# Side-chain swaps in a minibinder against a Marinobacter STAS domain

Target, a STAS domain-containing protein from Marinobacter: MSNSRPVVNLEGSVLSVVGKVDANSVLELRKQGEKLVSGAQGSLTVDLTRLQTAHSAVLSMLMCWQRMAQSKQLALSFEGASERLQSLAALSNLDAHLPGFSAHS

Starting binder, a 93-residue minibinder: SEEIKKAVEEIFEILKKHPSREVITALVQAFAQANPGPQSLLKALVKKLGKVMPIKEAKEILKILSPFDRSAIRNIIILLVVKHEEAIEEAEN

Backbone model:
Amino acid sequence: MSNSRPVVNLEGSVLSVVGKVDANSVLELRKQGEKLVSGAQGSLTVDLTRLQTAHSAVLSMLMCWQRMAQSKQLALSFEGASERLQSLAALSNLDAHLPGFSAHS
Amino acid sequence: SEEIKKAVEEIFEILKKHPSREVITALVQAFAQANPGPQSLLKALVKKLGKVMPIKEAKEILKILSPFDRSAIRNIIILLVVKHEEAIEEAEN
């Protein structure tokens, strides 16, 4: 296997997603992010500036994290989504569910 | 999770008859519905898919998913989104 694996990291209150997400990694990243959100003490910023992939499956993963945060009464905000990922969110009517995903409308 | 991979393959054979982004939207929007209520993920999925494919095919997808728990169904749906999006992008280019 190639060594270019995507990661999700929590540093302070910033949850960073880094790299290219594919079918083999998306399920594991979903679980890892849910675990990090589940253990969080307060609201988090999800930093997408280093995410190199714009799939609709990434949106499904982010929605799972958002639902976990909501169950714990934590707020997630999203920053740094690519234009393509923002467009995919708009096409799926998910941008209202992902605070900070869109810049100005 | 040999069973999850088999289900993904079986459902993808149905989905590829409908190579449209509306199918992807339906799959992703099943996660977007607010859901502390008694409604199942499967009911939401069939409702969304029935608007973008024949209801007979949407119900067949439900039948394939019905033996799985909610966590496995979410995993299957995520994998299907990946496969369907890749197939659409290849056809568009």

The site on the target is mostly helical. It offers nonpolar side chains (V26, L27, M61, M63, C64, L94), serines (S56, S60, S92), histidines (H55 in a loop, H97 in a helix) and charged residues (R30, E34, R67, R84).

All structures and binding outcomes here are computed estimates of the interface and its quality, and no experiment supports them. Each variant is made from the reference, the best design so far, and compared with it. Swaps are always in the binder, and target residues are marked as such.

## Binder helices 2 and 5

The first reference is the starting design, which cannot be placed reliably on the target.

As I read the prediction, E to D at position 85 is a loss for binding. The swap shortens an acidic side chain in helix 5 by one carbon. Neither form has a dependable pose, so contacts cannot explain the result.

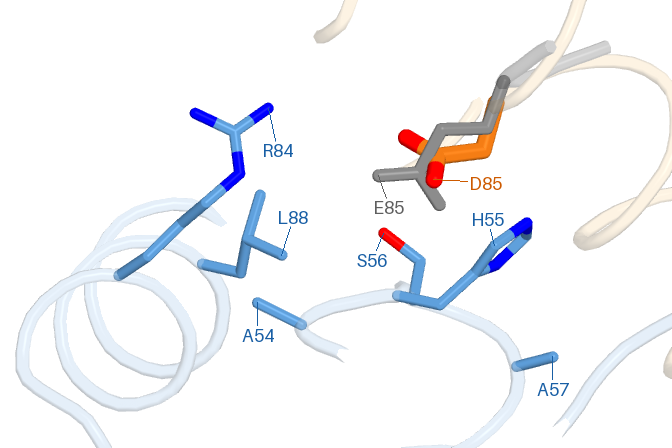
E to D at position 85, with the old side chain gray, the new one orange and target residues, including H55, S56 and R84, blue. Each close-up shows one of several predicted models, with close polar atoms joined by dashes; the text follows the consensus of the predictions, so the two can differ.

The computed binding call for I to Y at position 78 is a loss. A branched aliphatic residue in helix 5 becomes a larger aromatic one, and the binder's placement stays uncertain.

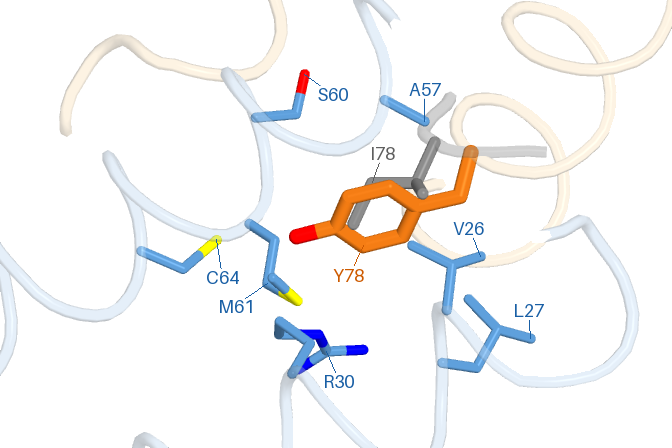
I to Y at position 78, with target V26, L27, R30 and M61.

N to W at position 75 is expected to weaken binding. A bulky indole replaces a small amide in helix 5, with no trustworthy model of what either touches.

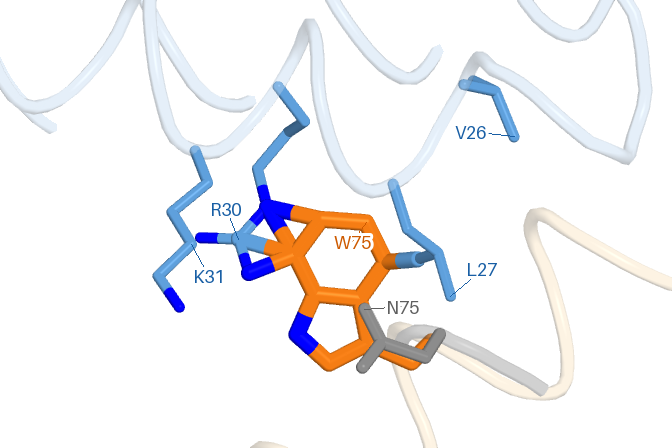
N to W at position 75, with target V26, L27, R30 and K31.

Once V to Y at position 28 is in the sequence, predicted affinity is lower. The ring may be too large for this spot in helix 2, though without a settled pose that is a guess.

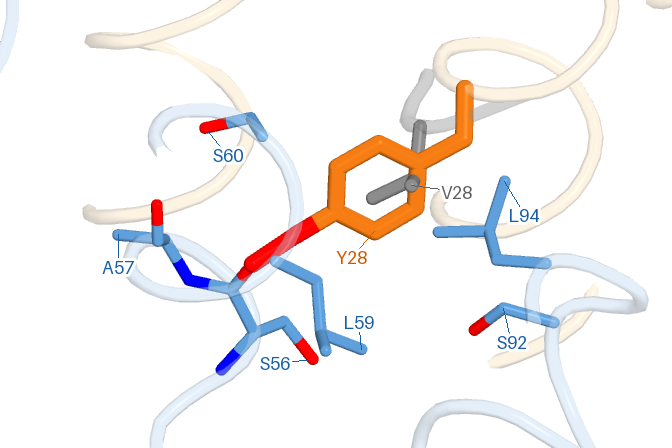
V to Y at position 28, with target L59, S60 and L94.

The variant with N to L at position 75 seems, in the model, to bind less strongly than the reference. Its docking is unresolved too. Neither nonpolar replacement matches asparagine, so tryptophan's bulk is probably not the whole story.

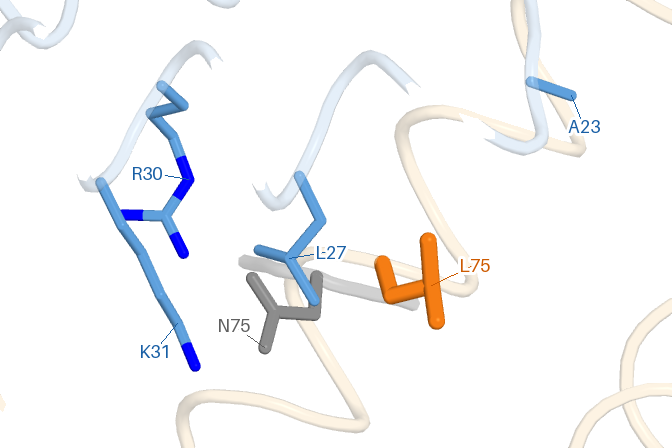
N to L at position 75, with target A23, L27, R30 and K31.

The way I see it, A to N at position 32 is a predicted loss for binding. An amide replaces a methyl group in helix 2, and the complex is too uncertain to show why that hurts.

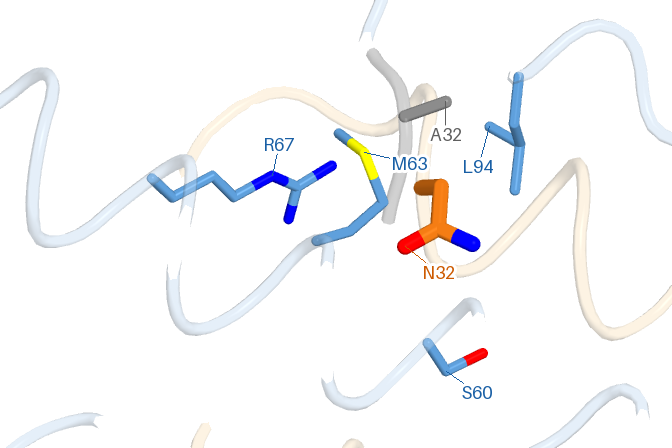
A to N at position 32, with target M63, R67 and L94.

For E to A at position 85, the computed call is a loss. Removing the carboxylate, like shortening its reach, leaves the binder without a clear placement. The starting design remains the reference.

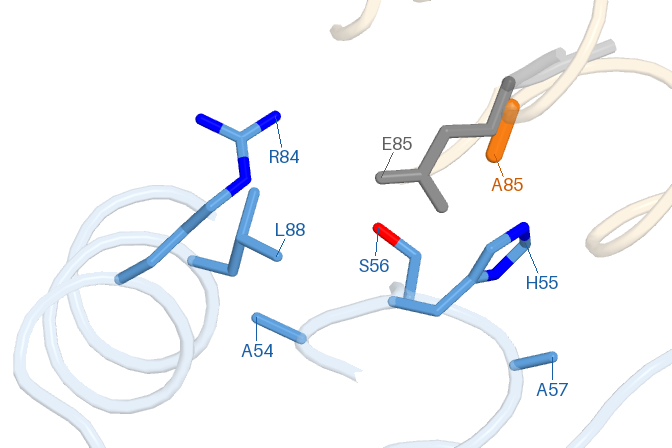
E to A at position 85, with target H55, S56 and R84.

F to Q at position 31 is expected to improve binding greatly. The binder now takes a well-defined pose, in which Q31 on helix 2 hydrogen-bonds to target S60 and rests against target C64. Glutamine is slimmer than phenylalanine and can pair with a hydroxyl, which plausibly suits this partly polar patch. This variant becomes the reference.

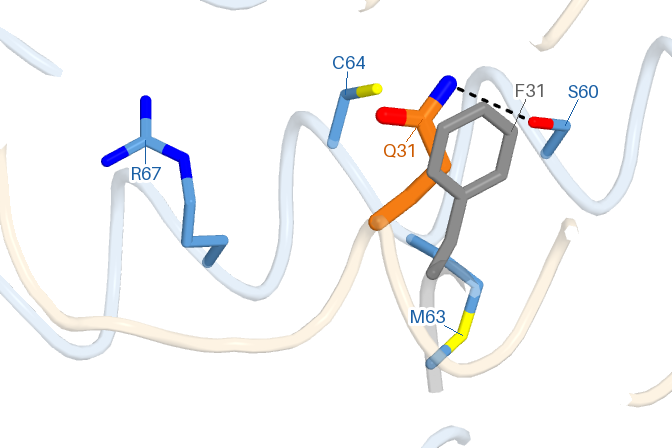
F to Q at position 31, with target S60, M63, C64 and R67.

## Around target H55 and S60

With E to D at position 85 in the new reference, predicted affinity is much lower. E85 lies against target H55 and S56 and hydrogen-bonds to both, including the serine's backbone. D85 keeps its hold on the histidine but loses the serine entirely. Since the charge is unchanged, reach is the likely problem, and E85 stays.

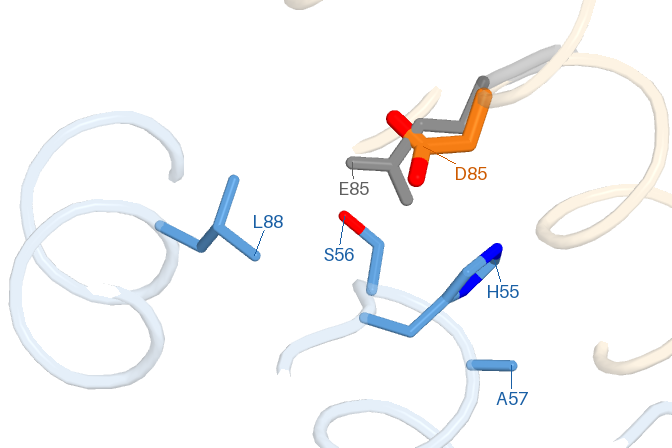
E to D at position 85, with target H55, S56, A57 and L88.

The variant with V to Y at position 82 appears in the model to bind more strongly than the reference. Valine, on helix 5, touches target A23 and H55. Tyrosine keeps both and extends to target D22 and A57, so its ring seems to cover the neighbouring loops better. Elsewhere, binder E86 gains a hydrogen bond to target H55, binder I78 meets target S60, and binder A32 meets target H97. Y82 is carried forward.

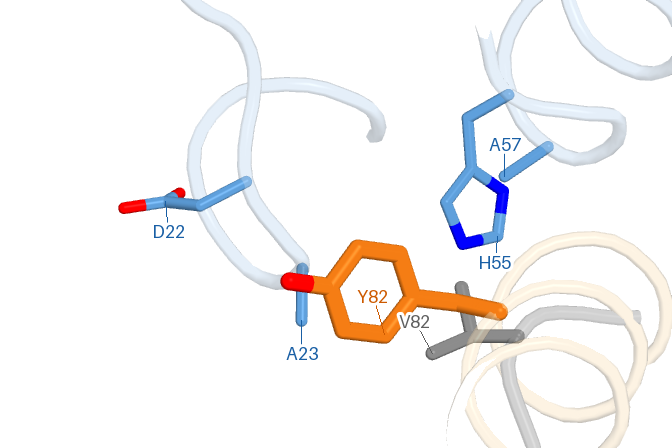
V to Y at position 82, with target D22, A23, H55 and A57.

I read V to L at position 28 as a predicted gain for binding. Leucine retains valine's contacts with target S60 and L94 and adds target L59. Nearby, binder Q31 settles against target S60 and hydrogen-bonds to its backbone. A modestly longer aliphatic chain may fill this space in a way the rigid tyrosine does not, although that swap is judged in a different background. L28 joins the reference.

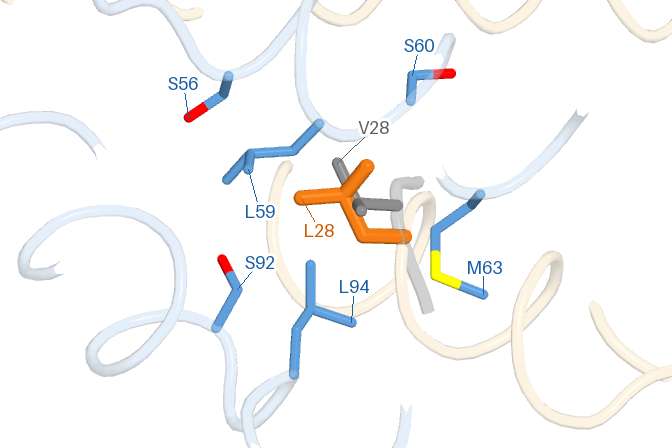
V to L at position 28, with target L59, S60 and L94.

The modelled binding call for A to N at position 32 is a loss. Both residues sit against target M63 and H97, and asparagine even adds a hydrogen bond to the histidine. However, binder Q29 loses its bond to the backbone of target N93, and binder Q31 loses its packing with target S60 and M63. The larger residue probably disturbs its neighbours by more than the new bond repays. A32 stays.

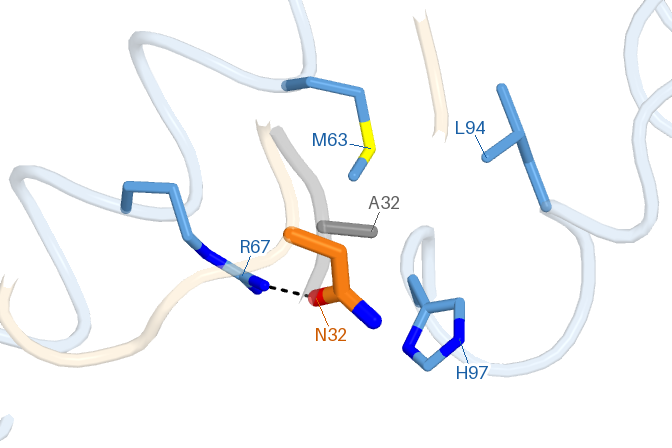
A to N at position 32, with target M63, R67, L94 and H97.

Y to T at position 82 is expected to weaken binding sharply. Threonine reaches only target H55, giving up target D22, A23 and A57. Binder T25 also loses its hydrogen bond to target S92, and binder I78 parts from target M61. Like valine, threonine seems too short to span the loops, and it offers less nonpolar surface. The reference keeps Y82.

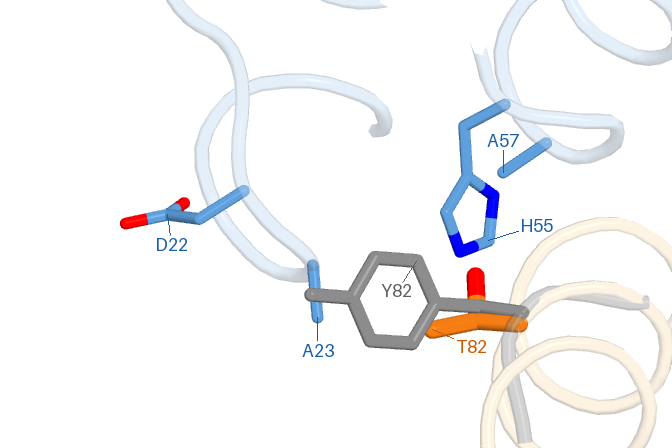
Y to T at position 82, with target D22, A23, H55 and A57.

## The target helix bearing L27 and R30

Once S to Y at position 71 and R to D at position 74 are both in the sequence, predicted affinity is higher. Both sit on helix 5. R74 forms a salt bridge with target E34 but also presses its positive charge against target R30. D74 trades that arrangement for a salt bridge with target R30 and still touches target C64. Y71 keeps the backbone hydrogen bond to target R30 and replaces serine's side-chain bond with packing.

Elsewhere, binder L28 shifts from target L59 to target M63, and binder R70 comes against the like-charged target R67. Binder R21 leaves target L91, and binder Q31 loses its bond to the backbone of target S60. Turning repulsion into attraction is a plausible reason for the gain, but neither swap is tested alone, so neither can take the credit. Both are carried forward.

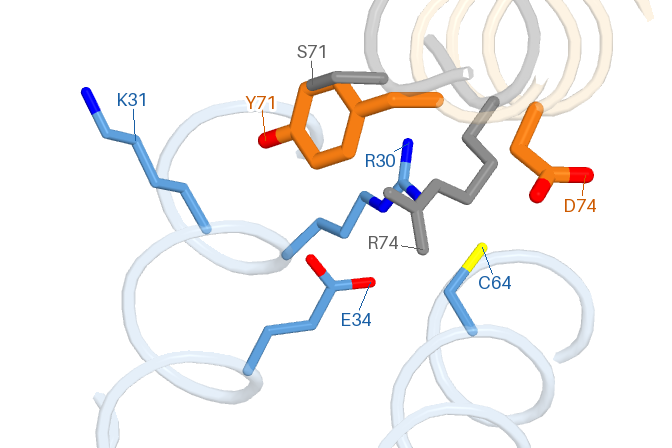
S to Y at position 71 and R to D at position 74, with target R30, K31, E34 and C64.

The variant with L to I at position 79 seems, by prediction, to bind about as strongly as the reference. Either isomer lies against target L27 from helix 5, suggesting that this nonpolar contact tolerates a change in branching. L79 stays.

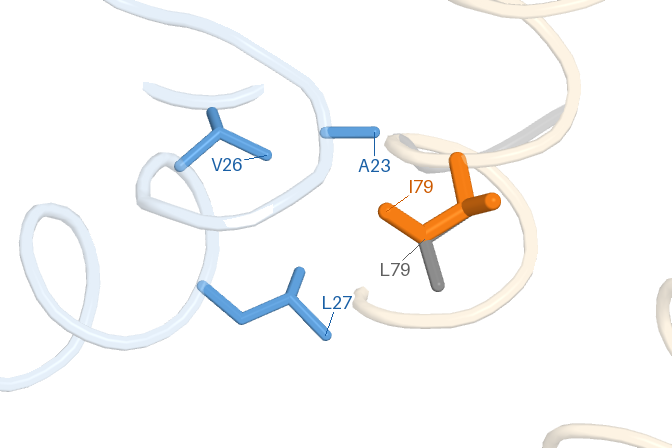
L to I at position 79, with target A23, V26 and L27.

## Around target S56

To my eye, R to V at position 21 is a modelled loss for binding. R21, on helix 2, hydrogen-bonds to target S56, though it lies near the positive target R84. Valine removes that repulsion but loses the bond and only grazes target L91. Binder T25 and Q29 also lose hydrogen bonds to target S92 and the backbone of target N93, respectively. New packing of binder L28 with target S92 and a bond from the binder's A32 backbone to target H97 apparently do not compensate. R21 stays.

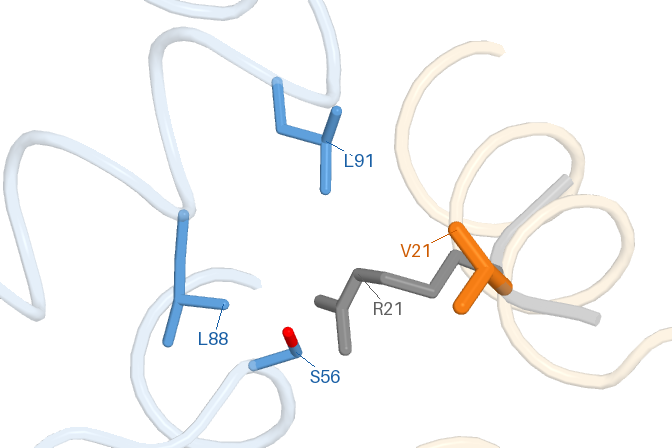
R to V at position 21, with target S56, L88 and L91.

The computed call for E to D at position 85 in this reference is a loss. Here aspartate keeps the hydrogen bonds to target S56 and still touches target H55, but it loses the bond to the histidine and the packing with the serine. Binder Q31 also slips off target M63. The shorter acid seems unable to serve both partners fully, and E85 stays.

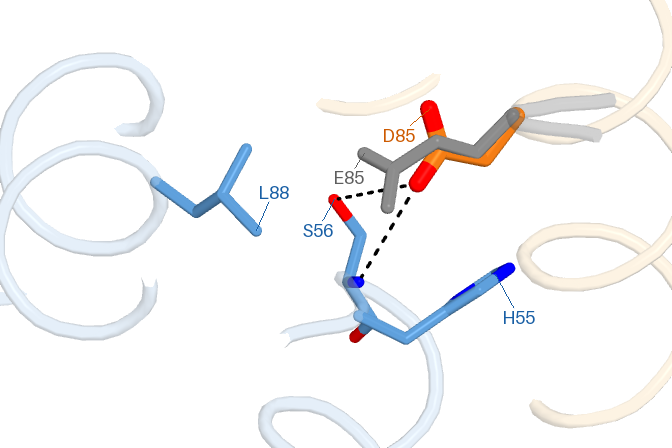
E to D at position 85, with target H55, S56 and L88.

## The whole interface

The best design of the series carries F to Q at position 31, V to Y at 82, V to L at 28, S to Y at 71 and R to D at 74. It ranks far above the start in predicted binding, and its interface is modelled with confidence.

Final binder: SEEIKKAVEEIFEILKKHPSREVITALLQAQAQANPGPQSLLKALVKKLGKVMPIKEAKEILKILSPFDRYAIDNIIILLVYKHEEAIEEAEN

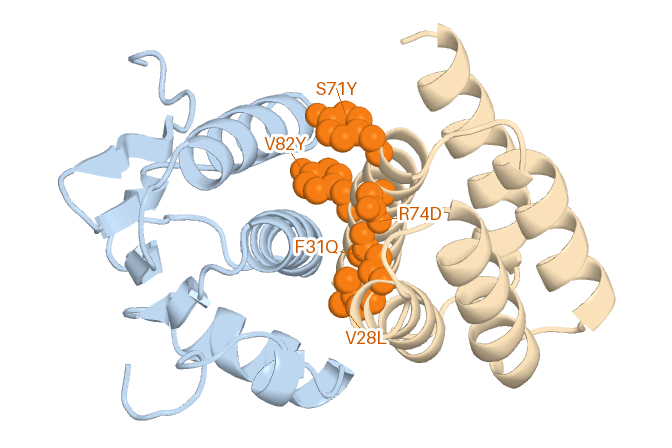
The final complex, with the target pale blue, the binder pale orange and the side chains that differ from the start as orange spheres.

On binder helix 2, the predictions favor glutamine over phenylalanine at 31, where an amide can bond to target S60. They favor a mid-sized aliphatic residue at 28, against target M63 and L94, and a small one at 32, beside target H97. Polar residues flank these: a long hydrogen-bond donor at 21 for target S56, and binder T25 and Q29 for target S92 and N93.

On helix 5, they favor a broad aromatic ring at 82, spanning target D22, A23, H55 and A57, and glutamate's full reach at 85, for target H55 and S56. Around target R30 they favor tyrosine at 71 and aspartate at 74, taken as a pair, with asparagine retained at 75. Aliphatic residues at 78 and 79 cover target L27, and leucine or isoleucine serves at 79.

The predictions disfavor shortening the side chains at 21, 82 or 85, placing tyrosine at 28 or 78, making 75 nonpolar, and enlarging 32 to asparagine, whose extra hydrogen bond comes with lost contacts nearby.